# Two helices on a heme NO-binding domain: what each side chain did

## The starting design and how it sat

The target was a bacterial heme NO-binding domain-containing protein, and the binder was a 66-residue minibinder. Every structure and outcome below was computed, not measured at the bench, so whether any of these designs really binds is unknown.

Target sequence: MYGMINKFISTTVINRYGQSAWDEIKTSLGDYESTFLEVQPYSDEVTFGIVGASVEHLNVDLAVFLRQMGEDWVKETSQGSYKEMYSLVSGGAFEFISNLNNMHQVISAQLEELVPPSFLCEKNDDGSITIHYHSSRDGLEPFVEGLLMGVCEHFNQPATVSTVKLRDENNPFSTFRIDFK

Starting design: QSAAEELMELAERAQKAFMKKINEEAKKDKDNGKEKKKLLYFFEFYFPLLKLLAYLDAILRRFRNQ

Backbone model:
């Protein structure tokens, strides 16, 4: 069975950099890696190798690549397997993000061991959105920025997404801001 | 056992508990069928997102350890 993340990484590379770039990355990984991507579930080591080869070959920062992946995650899921879910959201980006935060609340209440990320969002008086992002996982803020941008794009709400504050030892969550045009 | 496999096991337990709760509430409040359907679809979407985040976390940890 083909790995969800490995296929998703290949789709991001192909959509943004072209098929020939992906073919070169596959070649750099060796023959067994390219065959493995098509037909079997994968270990974390395989996925790590693909990401490393991609950022090196494409000469992009990992943060940029993660942001691209976040944007494309929304594009792929909204056009594919989860299209109906997106169509049920009538309140745009704010409702979508609020529903993600609702999943954190529901799952945390049911199973303490699963620590899902939270996306506590607030509309500001000027119409912008503030998102307080909390996760036990470190370094995913670029991916979340991309995901938020993709959500705004899906709902046809042109926007700028920025990281206002990164988490630190004194403040355990990062803050994003969505400014609509 | 990888971080992604651990998260998948936990997420499957959470999925079972959540589905049970949603089905019990749907039986009590038939007028909220559209809202319950939306919540169910969001939960099903949320599982793949959690899995992706766990994979990305494992990748980022390896980059820091190089």
């Amino acid at each position: 069975m083909y790995g969800m993340i490995n296929k998703f990484i290949s789709t991001t590379v192909i959509n943004r950099y072209g098929q020939s770039a992906w073919d070169e990355i596959k070649t750099s990984l060796g023959d067994y890696e390219s065959t493995f991507l098509e037909v079997q579930p994968y270990s974390d080591e395989v996925t790590f190798g693909i990401v490393g080869a991609s950022v090196e070959h494409l000469n992009v920062d990992l943060a940029v690549f993660l942001r691209q992946m976040g944007e494309d995650w929304v594009k792929e899921t909204s056009q594919g397997s989860y299209k109906e879910m997106y169509s049920l959201v009538s309140g745009g980006a704010f409702e979508f993000i609020s529903n993600l935060n609702n999943m954190h609340q529901v799952i945390s209440a049911q199973l303490e061991e699963l620590v899902p990320p939270s996306f506590l969002c607030e509309k500001n008086d000027d119409g912008s959105i503030t998102i307080h992002y909390h996760s036990s996982r470190d370094g995913l803020e670029p991916f979340v920025e991309g995901l938020l941008m993709g959500v705004c794009e899906h709902f046809n709400q042109p926007a700028t997404v920025s990281t206002v504050k990164l988490r630190d030892e004194n403040n355990p969550f990062s803050t994003f801001r969505i400014d609509f045009k | 056992q990888s971080a992604a496999e651990e998260l998948m096991e936990l997420a499957e337990r959470a999925q079972k508990a959540f589905m049970k709760k949603i089905n019990e509430e749907a039986k009590k409040d038939k007028d909220n069928g559209k809202e319950k359907k939306k919540l169910l679809y969001f939960f099903e979407f949320y599982f793949p997102l959690l899995k992706l985040l766990a994979y990305l976390d494992a990748i980022l940890r390896r980059f820091r350890n190089q």

The binder used two helices. In the model, helix 2 did most of the work. Its F42, F45 and Y46 lay among target residues such as M85, F96, L100 and M103. Further along, L52, L53 and L56 met a greasy patch that included F8, W73, L140 and F143, and I59, L60 and F63 reached T47, F48, V51 and L62. Charged residues sat around the rim: K37 paired with the target's E84, K38 with E95 and R62 with E45. Helix 1 made a lighter contact, with L10, R13, A14 and F18 along E113, L111 and V106.

Each mutant below was compared with the parent sequence, meaning the best design at that point.

## The helix 1 edge and the far half of helix 2

The first mutant carried L10→E, in helix 1. It was predicted to be tolerated, with no real change in binding. L10 had rested against the target's E113. E10 instead hydrogen-bonded to the backbone of E112, E113 and L114, while K37 lost its salt bridge with E84. Placing an acid among acids looks unfavorable, but the new hydrogen bonds may have offset that. The parent sequence stayed as it was.

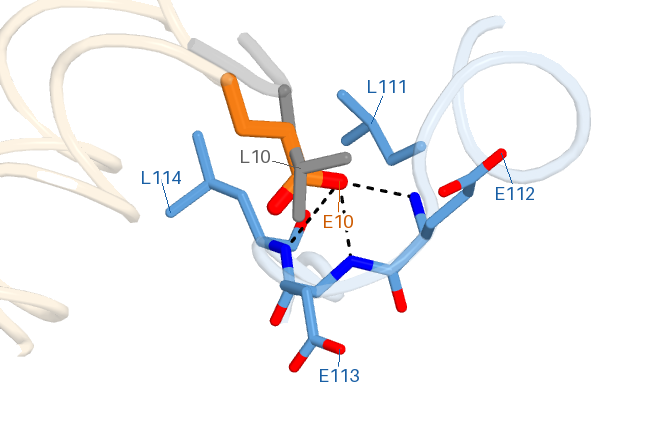
Close-up of L10→E, with the old side chain in gray, the new one in orange and the target's L111, E112, E113 and L114 in blue. Only one of the repeated predictions is pictured each time, with dashes for its possible hydrogen bonds; only those that persist from model to model count as bonds in the text.

Next came a double mutant in helix 2, D57→E/I59→Y. It was predicted to be badly damaging, and the parent sequence was kept. Before the swaps, D57 lay against the target's R137, and I59 sat among T47, F48 and V51. Afterwards the model could not place the binder reliably, so there are no new contacts to read. Tyrosine's extra bulk and hydroxyl may have suited that greasy site poorly, but the two swaps were not tested apart.

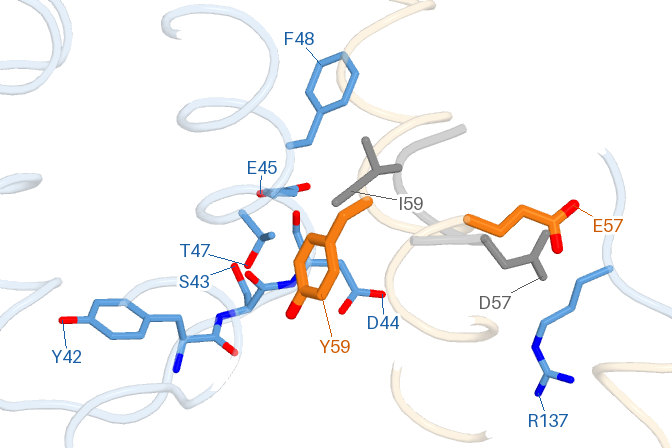
Close-up of D57→E/I59→Y, laid onto the earlier design's pose, with target residues including T47, F48 and R137.

Y55→H swapped one ring for a smaller, more polar one in helix 2. By the score it was neither superior nor inferior to the parent sequence, which was retained. Y55 had touched the target's I5, and H55 did the same, while nearby R62 picked up D44. Keeping a ring against I5 may have been enough here.

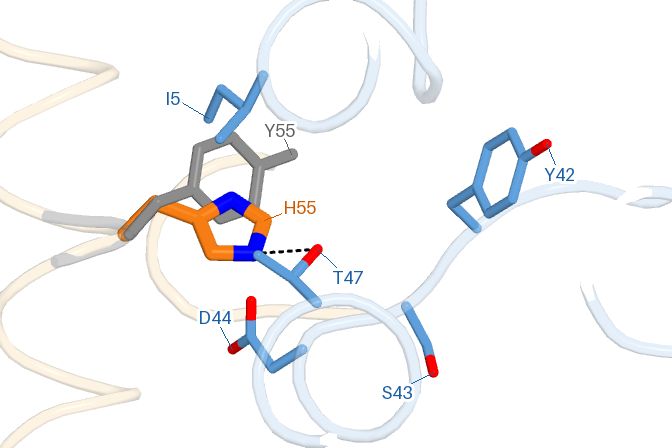
Close-up of Y55→H, with the target's I5, Y42, S43, D44 and T47.

In L52→Q, a greasy side chain in helix 2 gave way to a polar one. Predicted affinity decreased sharply, and the swap was not carried forward. L52 had been surrounded by the target's I5, F8, W73 and F143. With Q52, the model no longer gave a dependable placement. The likely reason is that an amide loses its contact with water at such a site and gains little in return.

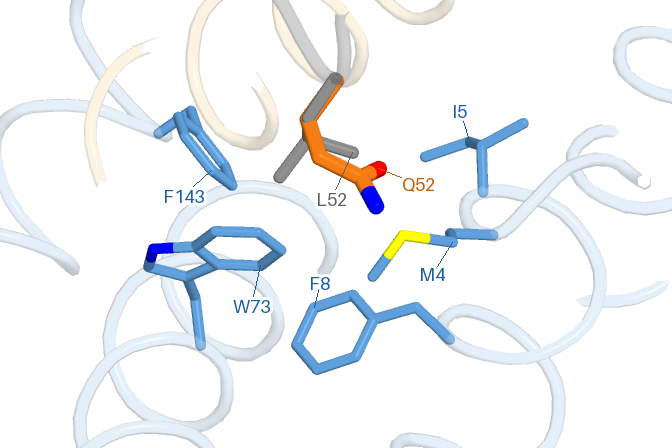
Close-up of L52→Q, with the target's M4, I5, F8, W73 and F143.

## L10 again, then the middle of helix 2

L10→A trimmed the helix 1 leucine down to a stub. Predicted binding held steady, and the parent sequence did not change. A10 made only a faint contact with the target's E113, where L10 had rested more fully. Since glutamate was also tolerated here, the leucine side chain probably contributed little.

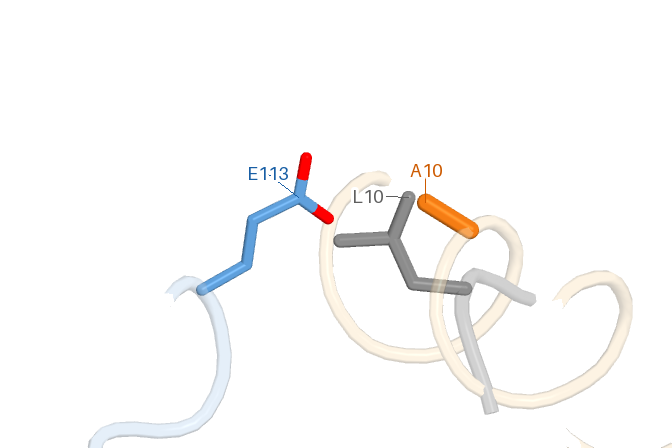
Close-up of L10→A, with the old binder laid onto the new pose and the target's E113 shown.

A54→I added a larger, greasier side chain to helix 2. It was superior by the score and became the new parent sequence. The contacts do not explain why: both A54 and I54 only grazed the target's R137, and no other contact changed. The benefit may lie within the binder itself, but the model does not show that directly.

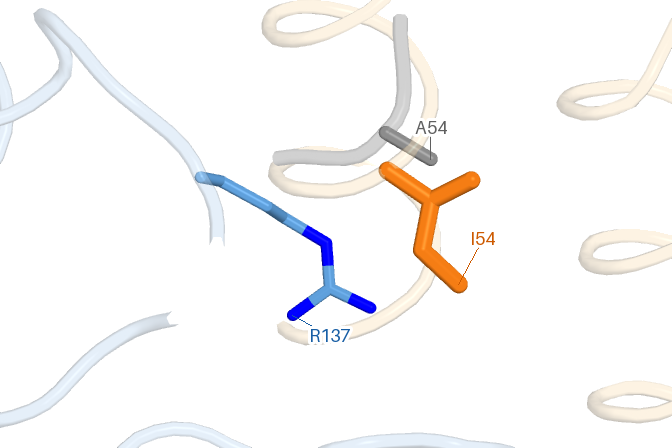
Close-up of A54→I, with the target's R137.

F42→W enlarged an aromatic side chain in helix 2. The swap was predicted to strengthen binding, and it was carried forward. F42 had touched the target's M85, V89, F96, N99 and M103. W42 kept all of these except V89 and added L100. There were costs elsewhere, including K38's salt bridge with E95. Tryptophan's larger aromatic surface is a plausible reason for the gain in this mostly greasy pocket.

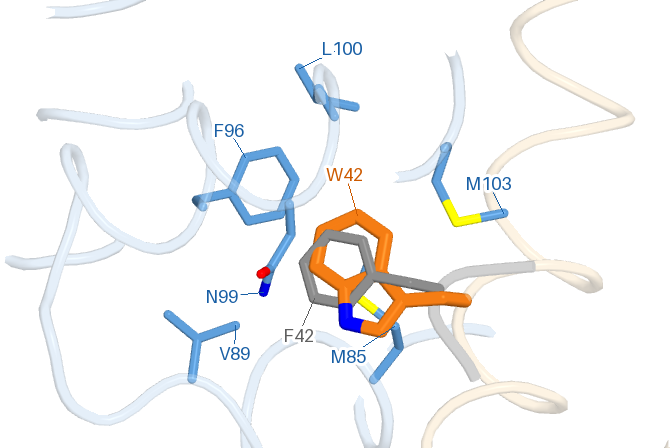
Close-up of F42→W, with the target's M85, V89, F96, N99, L100 and M103.

## Both helices, from L10 to position 62

The next mutant paired L10→Y in helix 1 with E44→I in helix 2. Together they were predicted to weaken binding, so the parent sequence stood. Y10 kept E113 and L114 but lost L111, while I44 gained a fuller contact with the target's Y82. Elsewhere, Y55 lost its contact with D44 and its hydrogen bond to T47. Those losses may have outweighed the gain at Y82, though the result cannot be pinned on either swap.

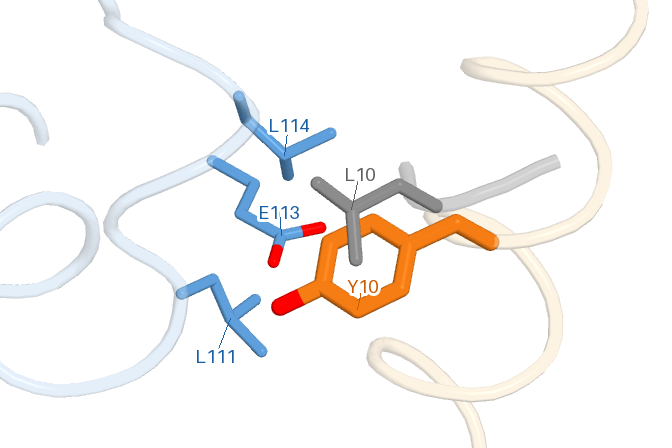
Close-up of L10→Y, with the target's L111, E113 and L114.

P48→A/R62→Y changed two positions in helix 2. Predicted affinity increased, and both swaps entered the parent sequence. A48 still touched the target's W73, as P48 had. R62 had reached E45 and F48, and Y62 kept only F48. In helix 1, L7 and A11 gained contact with L114, while E5 came close to D44, an unfavorable pairing of like charges. Alanine suits a helix better than proline, and tyrosine offers F48 a ring, but the gain belongs to the pair.

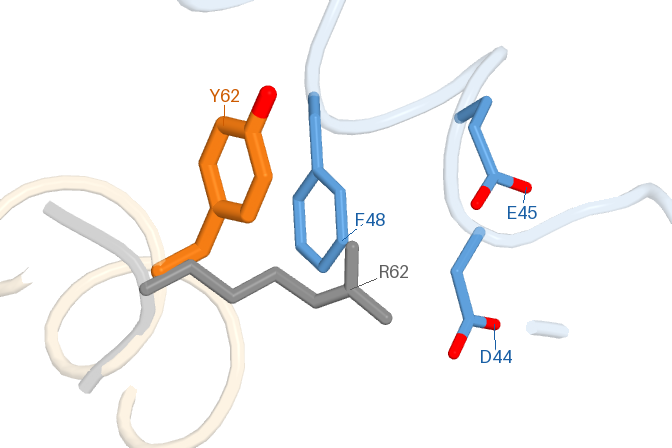
Close-up of R62→Y, with the target's D44, E45 and F48.

## The aromatic stretch and the start of helix 1

L53→F put a ring in place of a leucine in helix 2. It left predicted binding essentially unchanged, and the parent sequence was kept. F53 held on to the target's P117, L140 and F143 and added Y133 and V144. Meanwhile, Y46 lost P117 and L49 lost F143. The larger side chain's extra reach may simply have been cancelled by those losses.

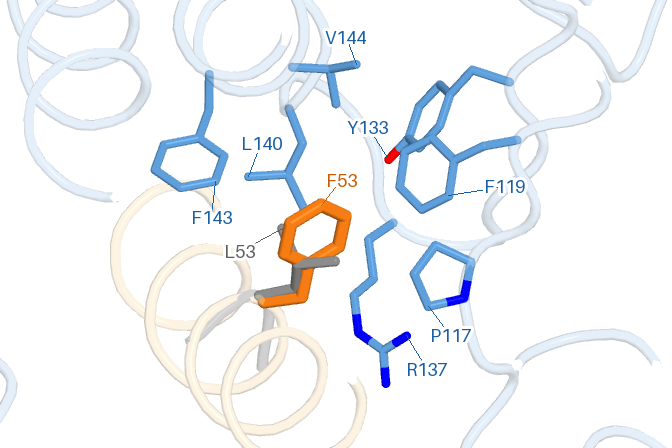
Close-up of L53→F, with target residues including P117, Y133, L140, F143 and V144.

E5→K/F43→W reversed a charge in helix 1 and enlarged a ring in helix 2. The pair was predicted to be tolerated but brought no clear gain, so neither swap was adopted. E5 had sat near the target's D44, and K5 found no steady partner. W43 touched the same M103, V106 and I107 as F43. Removing a like-charge clash may have helped a little, but A14, F18 and Y46 each lost a contact.

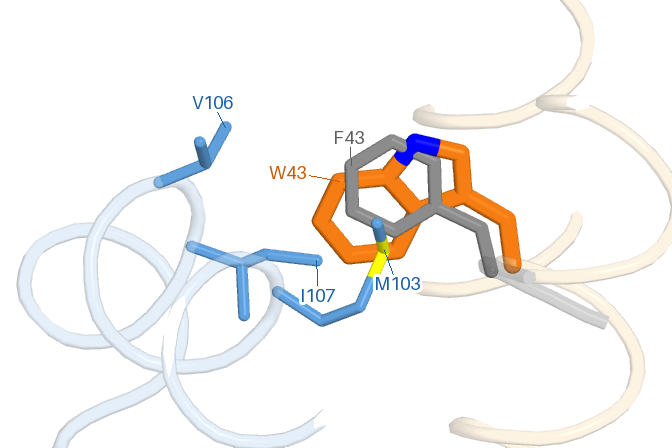
Close-up of F43→W, with the target's M103, V106 and I107.

L7→D placed an acid near the start of helix 1. By the score it matched the parent sequence, which was not replaced. D7 still lay against L114, as L7 had. Around it, S2 and the backbone of A3 hydrogen-bonded to the target's D44, while L10 lost E113 and A11 lost L114. Gains and losses of similar size could account for the flat result.

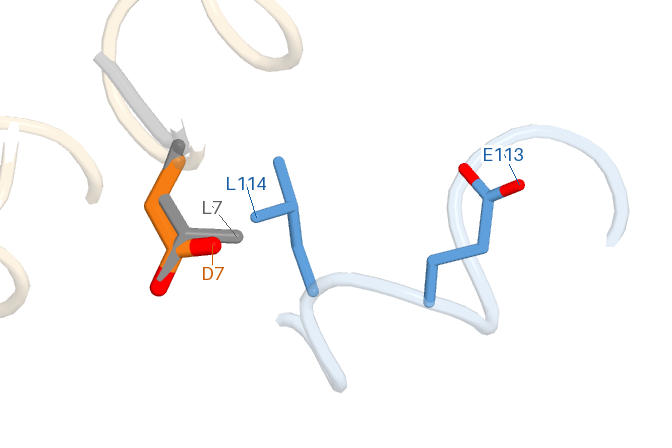
Close-up of L7→D, with the target's E113 and L114.

Y41→L/Y46→F removed two hydroxyls from helix 2. Predicted affinity barely moved, and the parent sequence remained. L41 kept the target's E84 and M85. F46 lost the hydrogen bond to the backbone of P117 and its packing there, but it gained L100 and kept M103, H104, I107 and P116. The retained greasy contact may have made up for the lost hydrogen bond.

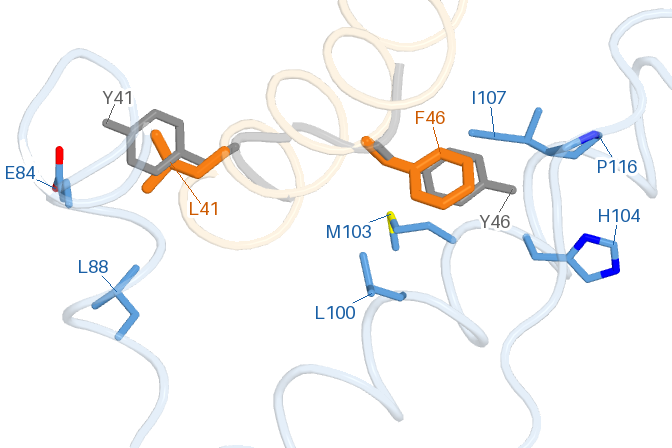
Close-up of Y41→L/Y46→F, with target residues including E84, L100, M103, H104 and P116.

E5→Q removed the charge from position 5 in helix 1. It too was predicted to be neutral, and the parent sequence was left alone. Q5 no longer sat as a like charge beside D44 and only brushed M1 and Y2. Y46 gained a hydrogen bond to H104, while A14 lost L111. Relieving the repulsion seems to have been worth little, perhaps because this end of the helix was only loosely engaged.

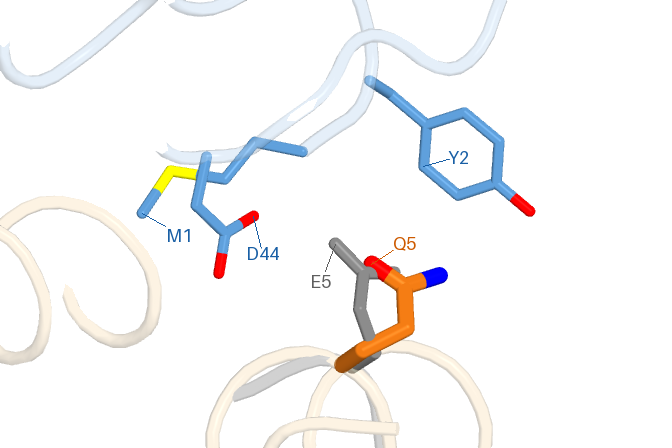
Close-up of E5→Q, with the target's M1, Y2 and D44.

## The far end of helix 2

F63→L exchanged a ring for a smaller greasy side chain. The swap was predicted to be tolerated, without improving on the parent sequence. F63 had touched the target's F48, V51, G52 and L62, whereas L63 kept only L62. That is a considerable loss of contact for so little effect. Staying greasy may have been enough, though the contacts alone would have suggested a penalty.

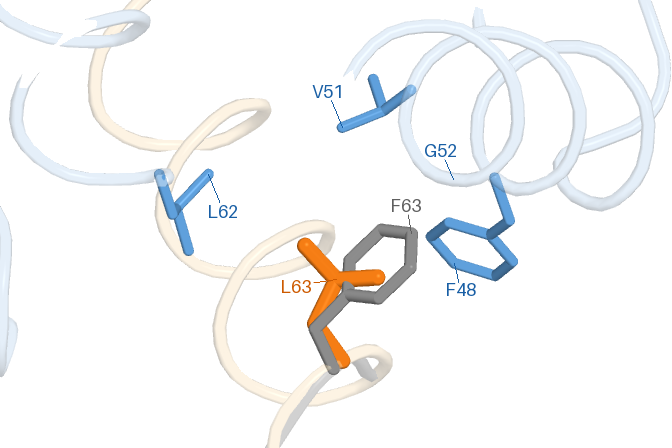
Close-up of F63→L, with the target's F48, V51, G52 and L62.

Y62→F took the hydroxyl off the tyrosine at position 62. Predicted binding was much the same, and Y62 was retained. Both side chains rested against the target's F48. The backbone of E44 gained a hydrogen bond to Y82, and F18 lost V106. The hydroxyl probably mattered little, leaving the ring to make the contact.

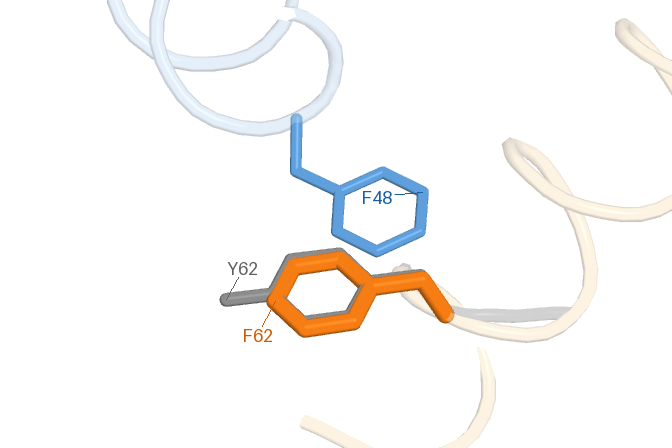
Close-up of Y62→F, with the target's F48.

## The best design and what this target wants

The best design combined A54→I, F42→W and P48→A/R62→Y, and its predicted binding was far stronger than that of the starting design.

Best design: QSAAEELMELAERAQKAFMKKINEEAKKDKDNGKEKKKLLYWFEFYFALLKLLIYLDAILRYFRNQ

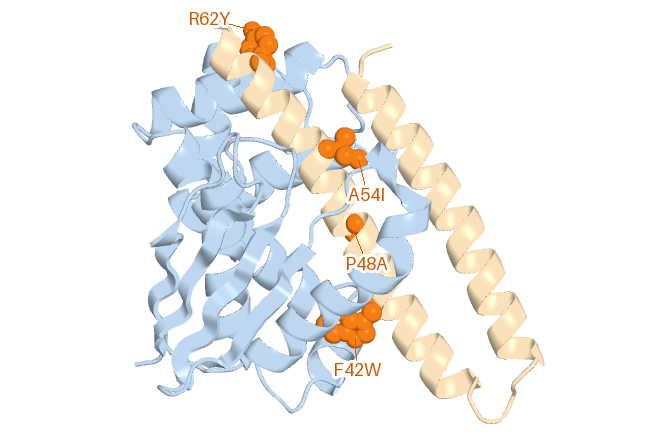
The whole final complex, with the target in pale blue, the binder in pale orange and the side chains that differ from the start as orange spheres.

The predictions favor a long helix 2 with a greasy, partly aromatic face. Position 42 is the clearest case: tryptophan outscored phenylalanine in a pocket formed by M85, F96, N99, L100 and M103. Position 52 calls for a greasy side chain against F8, W73 and F143, and glutamine there was predicted to be very costly. Isoleucine at 59 fits well among I5, T47, F48 and V51. Tyrosine there is best avoided, with the caution that it was tested only alongside D57→E.

Isoleucine at 54 was favored over alanine for reasons the contacts do not reveal. Alanine at 48 and tyrosine at 62 were favored as a pair, and phenylalanine served equally well at 62. F45, L56 and L60 also make broad greasy contacts in the model, but they were never varied, so their importance is only inferred.

Other positions look forgiving. Leucine or phenylalanine was tolerated at 53, as was leucine or phenylalanine at 63, and tyrosine or histidine at 55. Phenylalanine at 46 and tryptophan at 43 were tolerated too, each alongside another swap. Helix 1 appears to be a light support: position 10 accepted glutamate or alanine, position 7 accepted aspartate, and position 5 accepted glutamine, or lysine alongside F43→W. Only the L10→Y/E44→I pair did harm, and its cause is unresolved.

For a new binder, the predictions favor spending effort first on the greasy face of helix 2, keeping polar groups away from position 52, and expecting little from changes at the start of helix 1.